The starting design is a helical minibinder of 80 residues, and its target is a SnoaL-like domain-containing protein from Actinomycetes.

The target's sequence is MDAVMETVAPHAELVSPIVGRMVVRGKPDLRILLAAVYGGLNHVEWTEEIGDGTRRVILGEARIFGVPLNDAMVLDLTADGQIERIRPHLRPWLALTLLFVRLMPMIARHPGVLRRAMRTG

The binder starts as ESLYERYLRREREDPRGSYASEFALEAIAYAINGGDRREKRRLLELFRLSRRRAAAEGDPLIVLALRQAERAFRHYAFHQ

The predicted pose of the binder on its target:
């Protein structure tokens, strides 16, 4: 997790693949979320990177409770190459539902992450 | 339009419960943010309706997701 967080800008955002208006902002909340997400995934593999400059699409594969999960993750980068926005696009929806179930312990321990992510405005 | 009205409409239009995790997450966030008591009671009824429909359709993953989400929702909605 520490190596991943080194590549993340202090003000970085992740747009929820489950609820599009829910956005997790800032390193502390992202650390909690990403630790929970990757803690639930097996055989994570980033298979392809598409694009150049400050926008990249990373194709990834993993398993959750043995079910295949695929990600076409859109990254926006700062000028110096840090991640400032993460927009995961996950399929199939059954695997996405399993990911939601896996995130329930994180929500129970850290309700503030969800509270802050649903801020309007 | 209330959160209940939005997801009741989607429940009627969704043959396989594909909005279940979206509904669950928004409902839990609503409860965490201290939402209206009547709305929370209606959302609880919608959790139960959606879970019964998923069981009738034979969708055990959706039933599991909704059951766990309802537990979390009740905690934040009513066990303050």
């Amino acid at each position: 997790m520490d190596a991943v967080m080194e590549t993340v800008a202090p003000h970085a955002e992740l747009v929820s693949p489950i609820v599009g208006r829910m956005v997790v902002r800032g390193k502390p909340d992202l650390r909690i979320l990403l630790a929970a997400v990757y803690g639930g995934l097996n055989h994570v593999e980033w298979t392809e990177e598409i694009g150049d400059g400050t926008r990249r699409v990373i194709l990834g594969e993993a398993r959750i409770f043995g079910v295949p999960l695929n990600d076409a993750m859109v990254l926006d980068l700062t000028a110096d190459g840090q991640i400032e926005r993460i927009r995961p696009h996950l399929r199939p929806w059954l695997a996405l539902t399993l990911l939601f179930v896996r995130l329930m312990p994180m929500i129970a321990r850290h309700p503030g992450v969800l509270r802050r992510a649903m801020r309007t405005g | 339009e209330s959160l209940y009205e939005r997801y009741l409409r989607r429940e009627r239009e969704d043959p396989r419960g594909s909005y279940a995790s979206e509904f669950a997450l928004e409902a839990i966030a609503y409860a965490i943010n201290g939402g209206d008591r009547r709305e929370k009671r209606r959302l609880l009824e919608l959790f139960r309706l959606s879970r019964r429909r998923a069981a009738a359709e034979g969708d055990p993953l959706i039933v599991l997701a909704l059951r766990q989400a309802e537990r979390a929702f009740r905690h934040y909605a009513f066990h303050q």

Every structure and outcome here is computed, so each effect on binding is an informed guess and not a measurement.

The binder sits with its second and fourth helices against a largely hydrophobic surface. Helix 2 runs from the target's Phe100 and the loop carrying Ile18 and Val19 across to Pro111, Leu114 and Arg115, and the binder's Glu26 forms a salt bridge with the target's Arg21. Helix 4 reaches the target's Trp93, Leu94 and Leu98 at one end, while at the other the binder's Tyr76 hydrogen-bonds to the target backbone. This design is our first running best, and each step swaps binder residues in whichever design holds that place.

Would a variant with Ala24 to Lys and Leu61 to Ile bind better or worse? Worse, by prediction, so neither swap is kept. Ala24 lies against the target's Phe100, and Leu61 against its Leu94 and Leu98. The variant has no reliable placement, so its contacts cannot be read. A long, charged lysine seems ill suited to a small space beside an aromatic ring, though the isoleucine may contribute too.

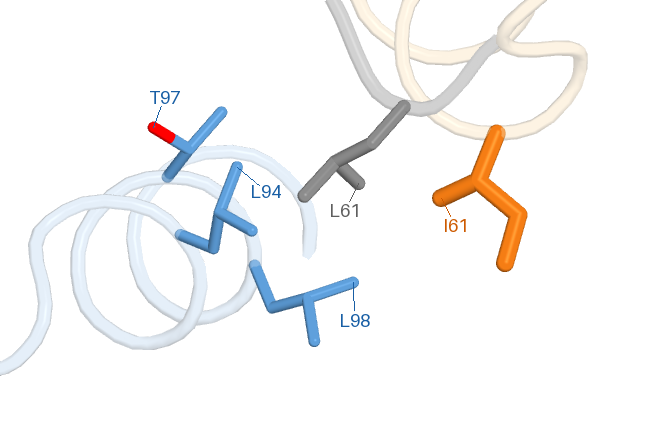
Leu61 to Ile, overlaid on the earlier pose near the target's Leu94, Thr97 and Leu98, with the old side chain gray, the new one orange and target residues blue. Dashes in these pictures mark polar contacts in a single prediction; only those that persist from model to model count as bonds in the text.

Does Glu22 to Val with Ile32 to Asn favour or disfavour binding? The pair is predicted to disfavour it. Glu22 rests on the target's Val19, while Ile32 fits among its Pro111, Leu114 and Arg115. No trustworthy pose emerges. Asparagine would put a polar amide where hydrocarbon had packed, a plausible cost that we cannot separate from the change at 22.

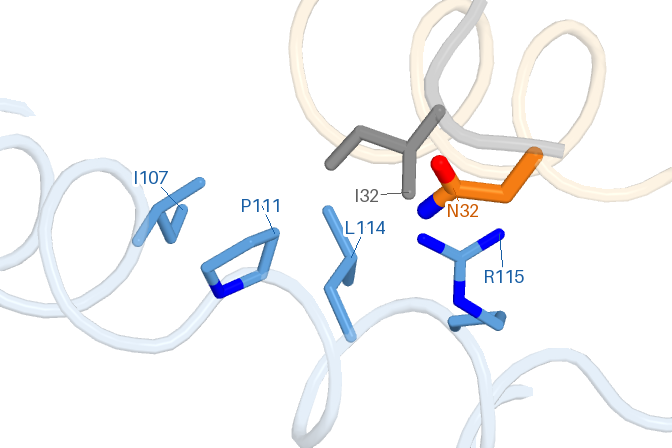
Ile32 to Asn, overlaid on the earlier pose near the target's Pro111, Leu114 and Arg115.

Imagine Ser21 to Asn together with Ile32 to Arg: how would affinity compare? It is predicted to be lower, and the docking becomes uncertain. Ser21 touches the target's Phe100, where a larger polar group has little obvious use. An arginine at 32 would also bring positive charge close to the target's Arg115. Either could explain the drop.

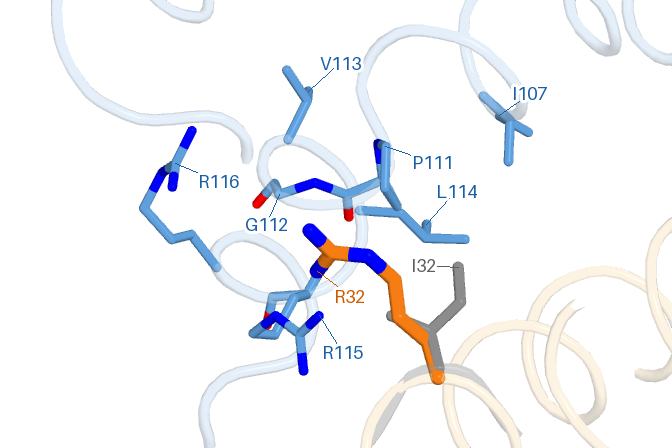
Ile32 to Arg, overlaid on the earlier pose near the target's Pro111, Leu114 and Arg115.

What is the verdict on Ser21 to Leu with Ile32 to Leu? Strongly favourable in the prediction, and both swaps enter the running best. Where serine touched only the target's Phe100, Leu21 also reaches Trp93 and Thr97. Leu32 keeps the old packing and adds a backbone hydrogen bond to the target's Arg115. Elsewhere, the binder's Ile62 gains the target's Thr97, while its Leu25 and Ala29 lose the target's Leu114. Filling the hydrophobic space at 21 is an attractive explanation, although this step cannot divide the credit.

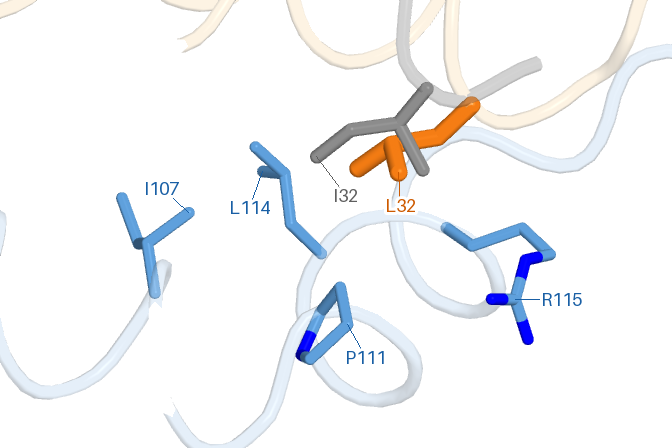
Ile32 to Leu, beside the target's Pro111, Leu114 and Arg115.

Is binding diminished by Leu21 to Val with Glu22 to Ala? Yes, it is predicted to fall sharply, with no dependable pose. Both swaps shorten a side chain that touches the target. Valine may fail to span the target's Trp93, Thr97 and Phe100 as leucine does, and alanine offers less surface to its Val19.

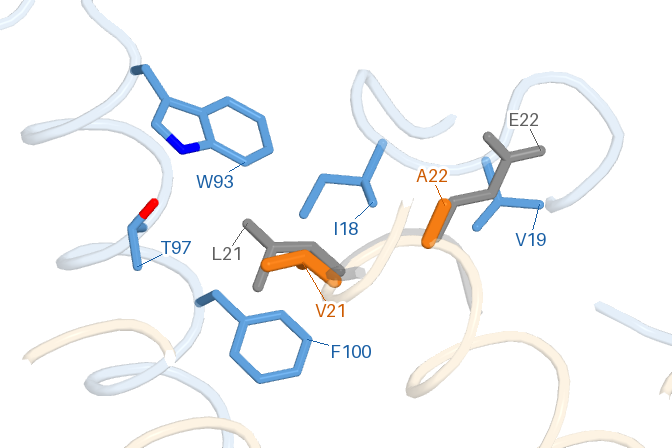
Leu21 to Val and Glu22 to Ala, overlaid on the earlier pose near the target's Val19, Trp93, Thr97 and Phe100.

Would Ile62 to Leu, on its own, bind better or worse? Better, by prediction, and it is carried forward. Isoleucine touches the target's Trp93 and Thr97, whereas leucine here touches only Trp93, but the binder's Asp59 gains a hydrogen bond to that tryptophan. Moving the side chain's branch away from the backbone may let the start of helix 4 settle more comfortably.

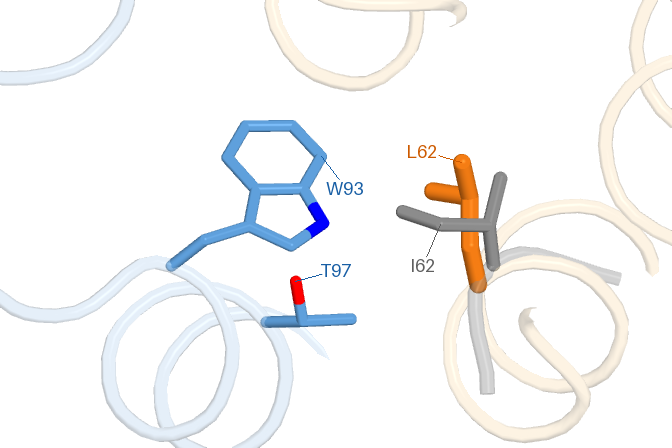
Ile62 to Leu, beside the target's Trp93 and Thr97.

Does Tyr30 to Phe with Leu61 to Ala favour or disfavour binding? The prediction favours it, and both swaps join the running best. Position 30 has no lasting contact with the target in either form. Leu61 lies on the target's Thr97 and Leu98 by now, and alanine keeps only Thr97. Meanwhile the binder's Leu64 meets the target's Val101, Tyr76 gains a hydrogen bond to the backbone of the target's Ile107, and the binder's Arg6 no longer sits near the like-charged target Arg21. A smaller residue at 61 may let the helix reseat, but an indirect effect from 30 remains possible.

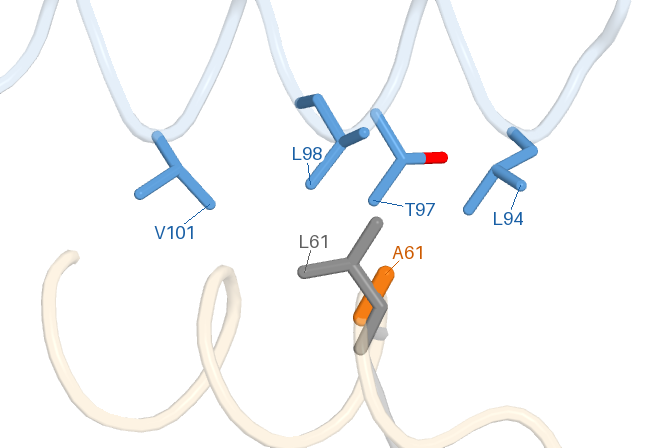
Leu61 to Ala, beside the target's Leu94, Thr97, Leu98 and Val101.

Picture Leu21 to Ser with Gln68 to Leu: where would affinity stand? Far below the running best, in the prediction, and the pose is doubtful. Returning to serine presumably gives up leucine's reach to the target's Trp93 and Thr97. Gln68 lies on the target's Met104, which would seem a reasonable partner for leucine, but the pairing hides what that swap does alone.

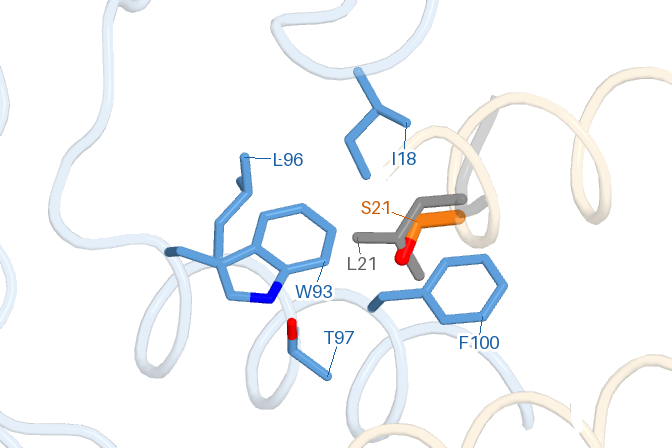
Leu21 to Ser, beside the target's Trp93, Thr97 and Phe100.

What should we make of Leu25 to Tyr with Leu32 to Gln? The predicted effect is very unfavourable, with no settled placement. Leu25 nestles among the target's Ile18, Val19 and Phe100, where a tyrosine ring may be too bulky. Glutamine would bring a polar group to the target's Pro111 and Leu114. Polar residues at 32 have fared poorly each time, though always alongside another swap.

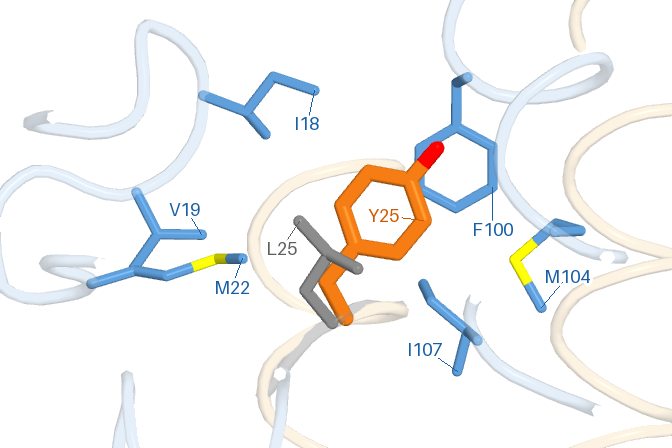
Leu25 to Tyr, overlaid on the earlier pose near the target's Ile18, Val19 and Phe100.

Is binding weakened by Leu62 to Met with Ala69 to Met? Yes, greatly, according to the prediction, which finds no convincing pose. In the running best, Leu62 touches the target's Trp93 and again its Thr97, and Ala69 faces its Phe100. Both swaps stay hydrophobic, so shape is the likelier trouble. Methionine may overfill the space at 69, or fit less snugly than leucine at 62.

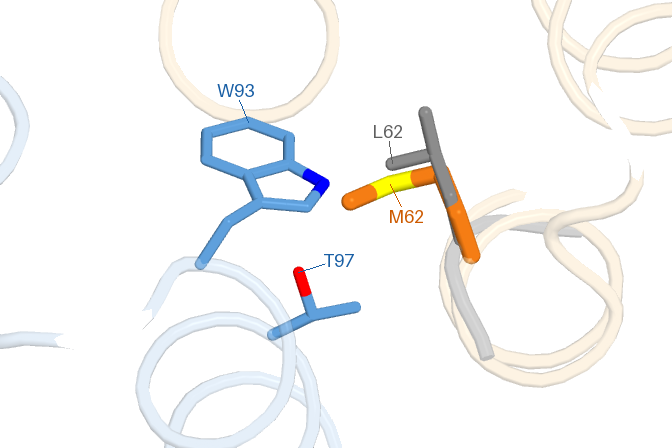
Leu62 to Met, overlaid on the earlier pose near the target's Trp93 and Thr97.

Would Ile28 to Leu bind better or worse? Neither: predicted binding is about the same, and Ile28 stays. Both side chains lie on the target's Met104 and Leu114, suggesting that this spot accepts either shape. The binder's Tyr76 loses its hydrogen bond to the backbone of the target's Ala108, with no evident overall cost.

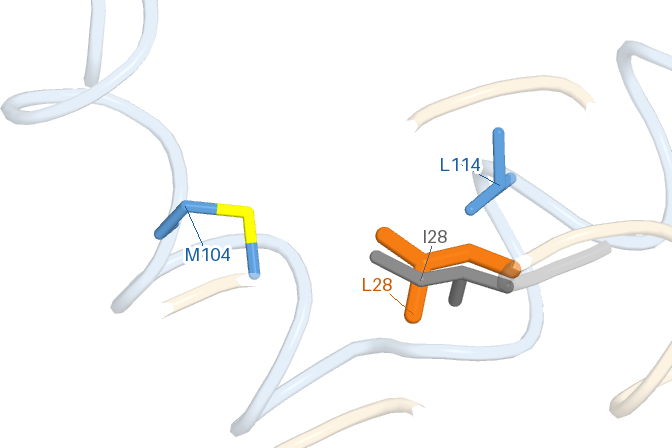
Ile28 to Leu, beside the target's Met104 and Leu114.

Does Leu21 to Ile with Leu62 to Asp help or hinder binding? It is predicted to hinder it severely, leaving the binder's placement unresolved. Both leucines rest on the target's Trp93 and Thr97. Aspartate would push a charge into that shared patch, and isoleucine, though as greasy as leucine, branches closer to the backbone. We cannot say how much each matters.

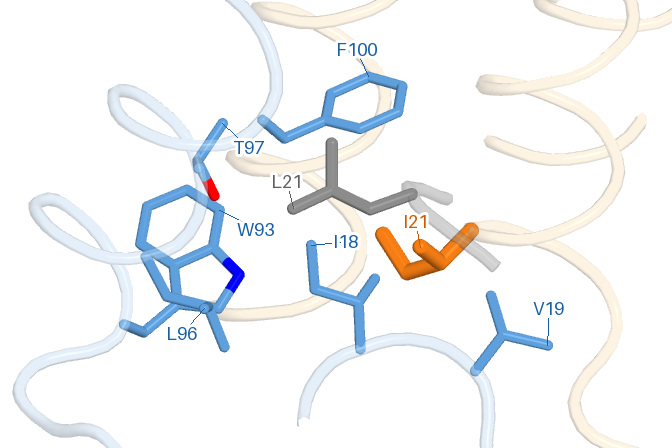
Leu21 to Ile, beside the target's Trp93, Thr97 and Phe100.

Suppose the only difference is Ala24 to Asn: how would affinity compare? It is predicted to be much lower, and no reliable pose remains. This time the loss belongs to a single swap. Alanine's methyl group sits against the target's Phe100, and a larger, polar side chain probably cannot be accommodated there. The earlier lysine result fits the same reading.

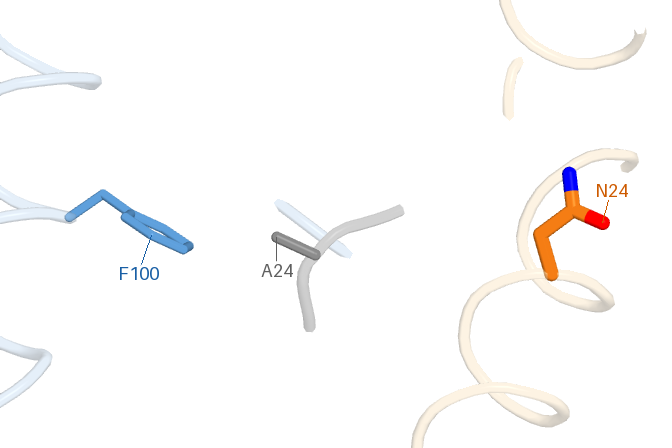
Ala24 to Asn, overlaid on the earlier pose near the target's Phe100.

What is the verdict on Leu21 to Asn alone? Very unfavourable, by prediction, with the docking again uncertain. Asparagine branches much as leucine does, but presents a polar amide to the target's Trp93, Thr97 and Phe100. This isolates the importance of position 21 and suggests that it needs hydrophobic character as well as reach.

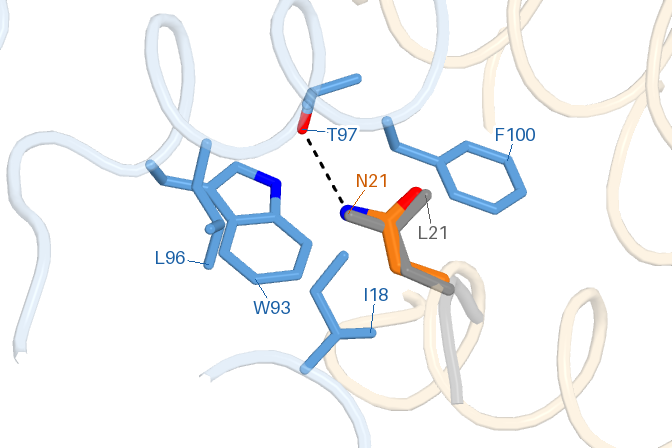
Leu21 to Asn, beside the target's Trp93, Thr97 and Phe100.

Is binding diminished by Gln68 to Leu with Ala69 to Val? Yes, the predicted loss is large, and the pose cannot be trusted. These neighbours touch the target's Met104 and Phe100 respectively. Valine may crowd the phenylalanine, as methionine may have done. Yet leucine at 68 has also appeared in both of its pairings with a steep drop, so neither swap can be singled out.

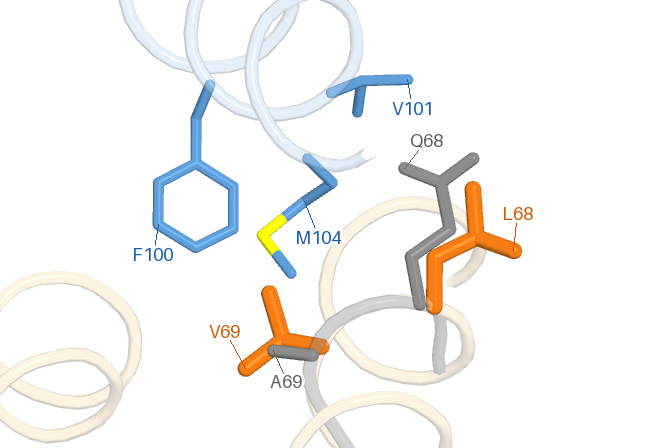
Gln68 to Leu and Ala69 to Val, overlaid on the earlier pose near the target's Phe100, Val101 and Met104.

Would Leu62 to Asp with Tyr76 to Leu bind better or worse? Far worse, by prediction, with no credible pose. Aspartate again replaces hydrophobic packing on the target's Trp93 and Thr97 with a charge. Tyr76 lies on the target's Pro111 and hydrogen-bonds to the backbone of its Ile107 and Ala108, and leucine has no hydroxyl for such bonds. Both ends of helix 4 may therefore lose their hold.

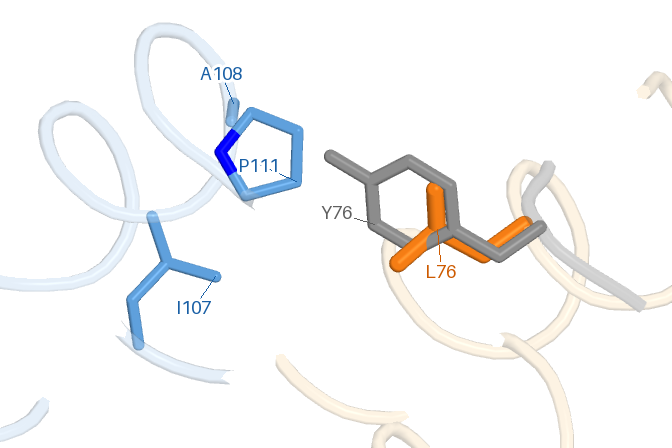
Tyr76 to Leu, overlaid on the earlier pose near the target's Ile107, Ala108 and Pro111.

The best design overall carries Ser21 to Leu, Tyr30 to Phe, Ile32 to Leu, Leu61 to Ala and Ile62 to Leu. It is predicted to bind far better than the start, and its modelled interface is confident.

Its sequence is ESLYERYLRREREDPRGSYALEFALEAIAFALNGGDRREKRRLLELFRLSRRRAAAEGDPALVLALRQAERAFRHYAFHQ

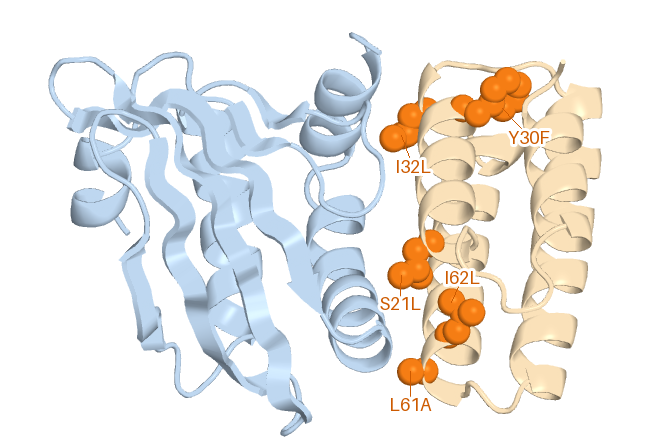
The whole final complex, with the target pale blue, the binder pale orange and the side chains that differ from the start as orange spheres.

So what does this target want from a binder? The predictions favour hydrophobic side chains of well-matched size around its Trp93, Thr97 and Phe100. The clearest preferences are leucine at binder positions 21 and 62 and a small alanine at 24. Paired swaps suggest, less firmly, alanine at 61 and 69, leucine at 25 against the target's loop, and leucine at 32 beside its Pro111 and Leu114. Position 28 takes isoleucine or leucine.

Around this core, the best model holds polar links from the binder's Glu26 to the target's Arg21, from Asp59 to the target's Trp93, and from Tyr76 to the target backbone. Glu22 and Gln68 are also best left in place on this evidence. The predictions argue against polar or charged replacements at 21, 24, 32 and 62, and against extra bulk at the binder positions 24, 25 and 69 that face the target's Phe100.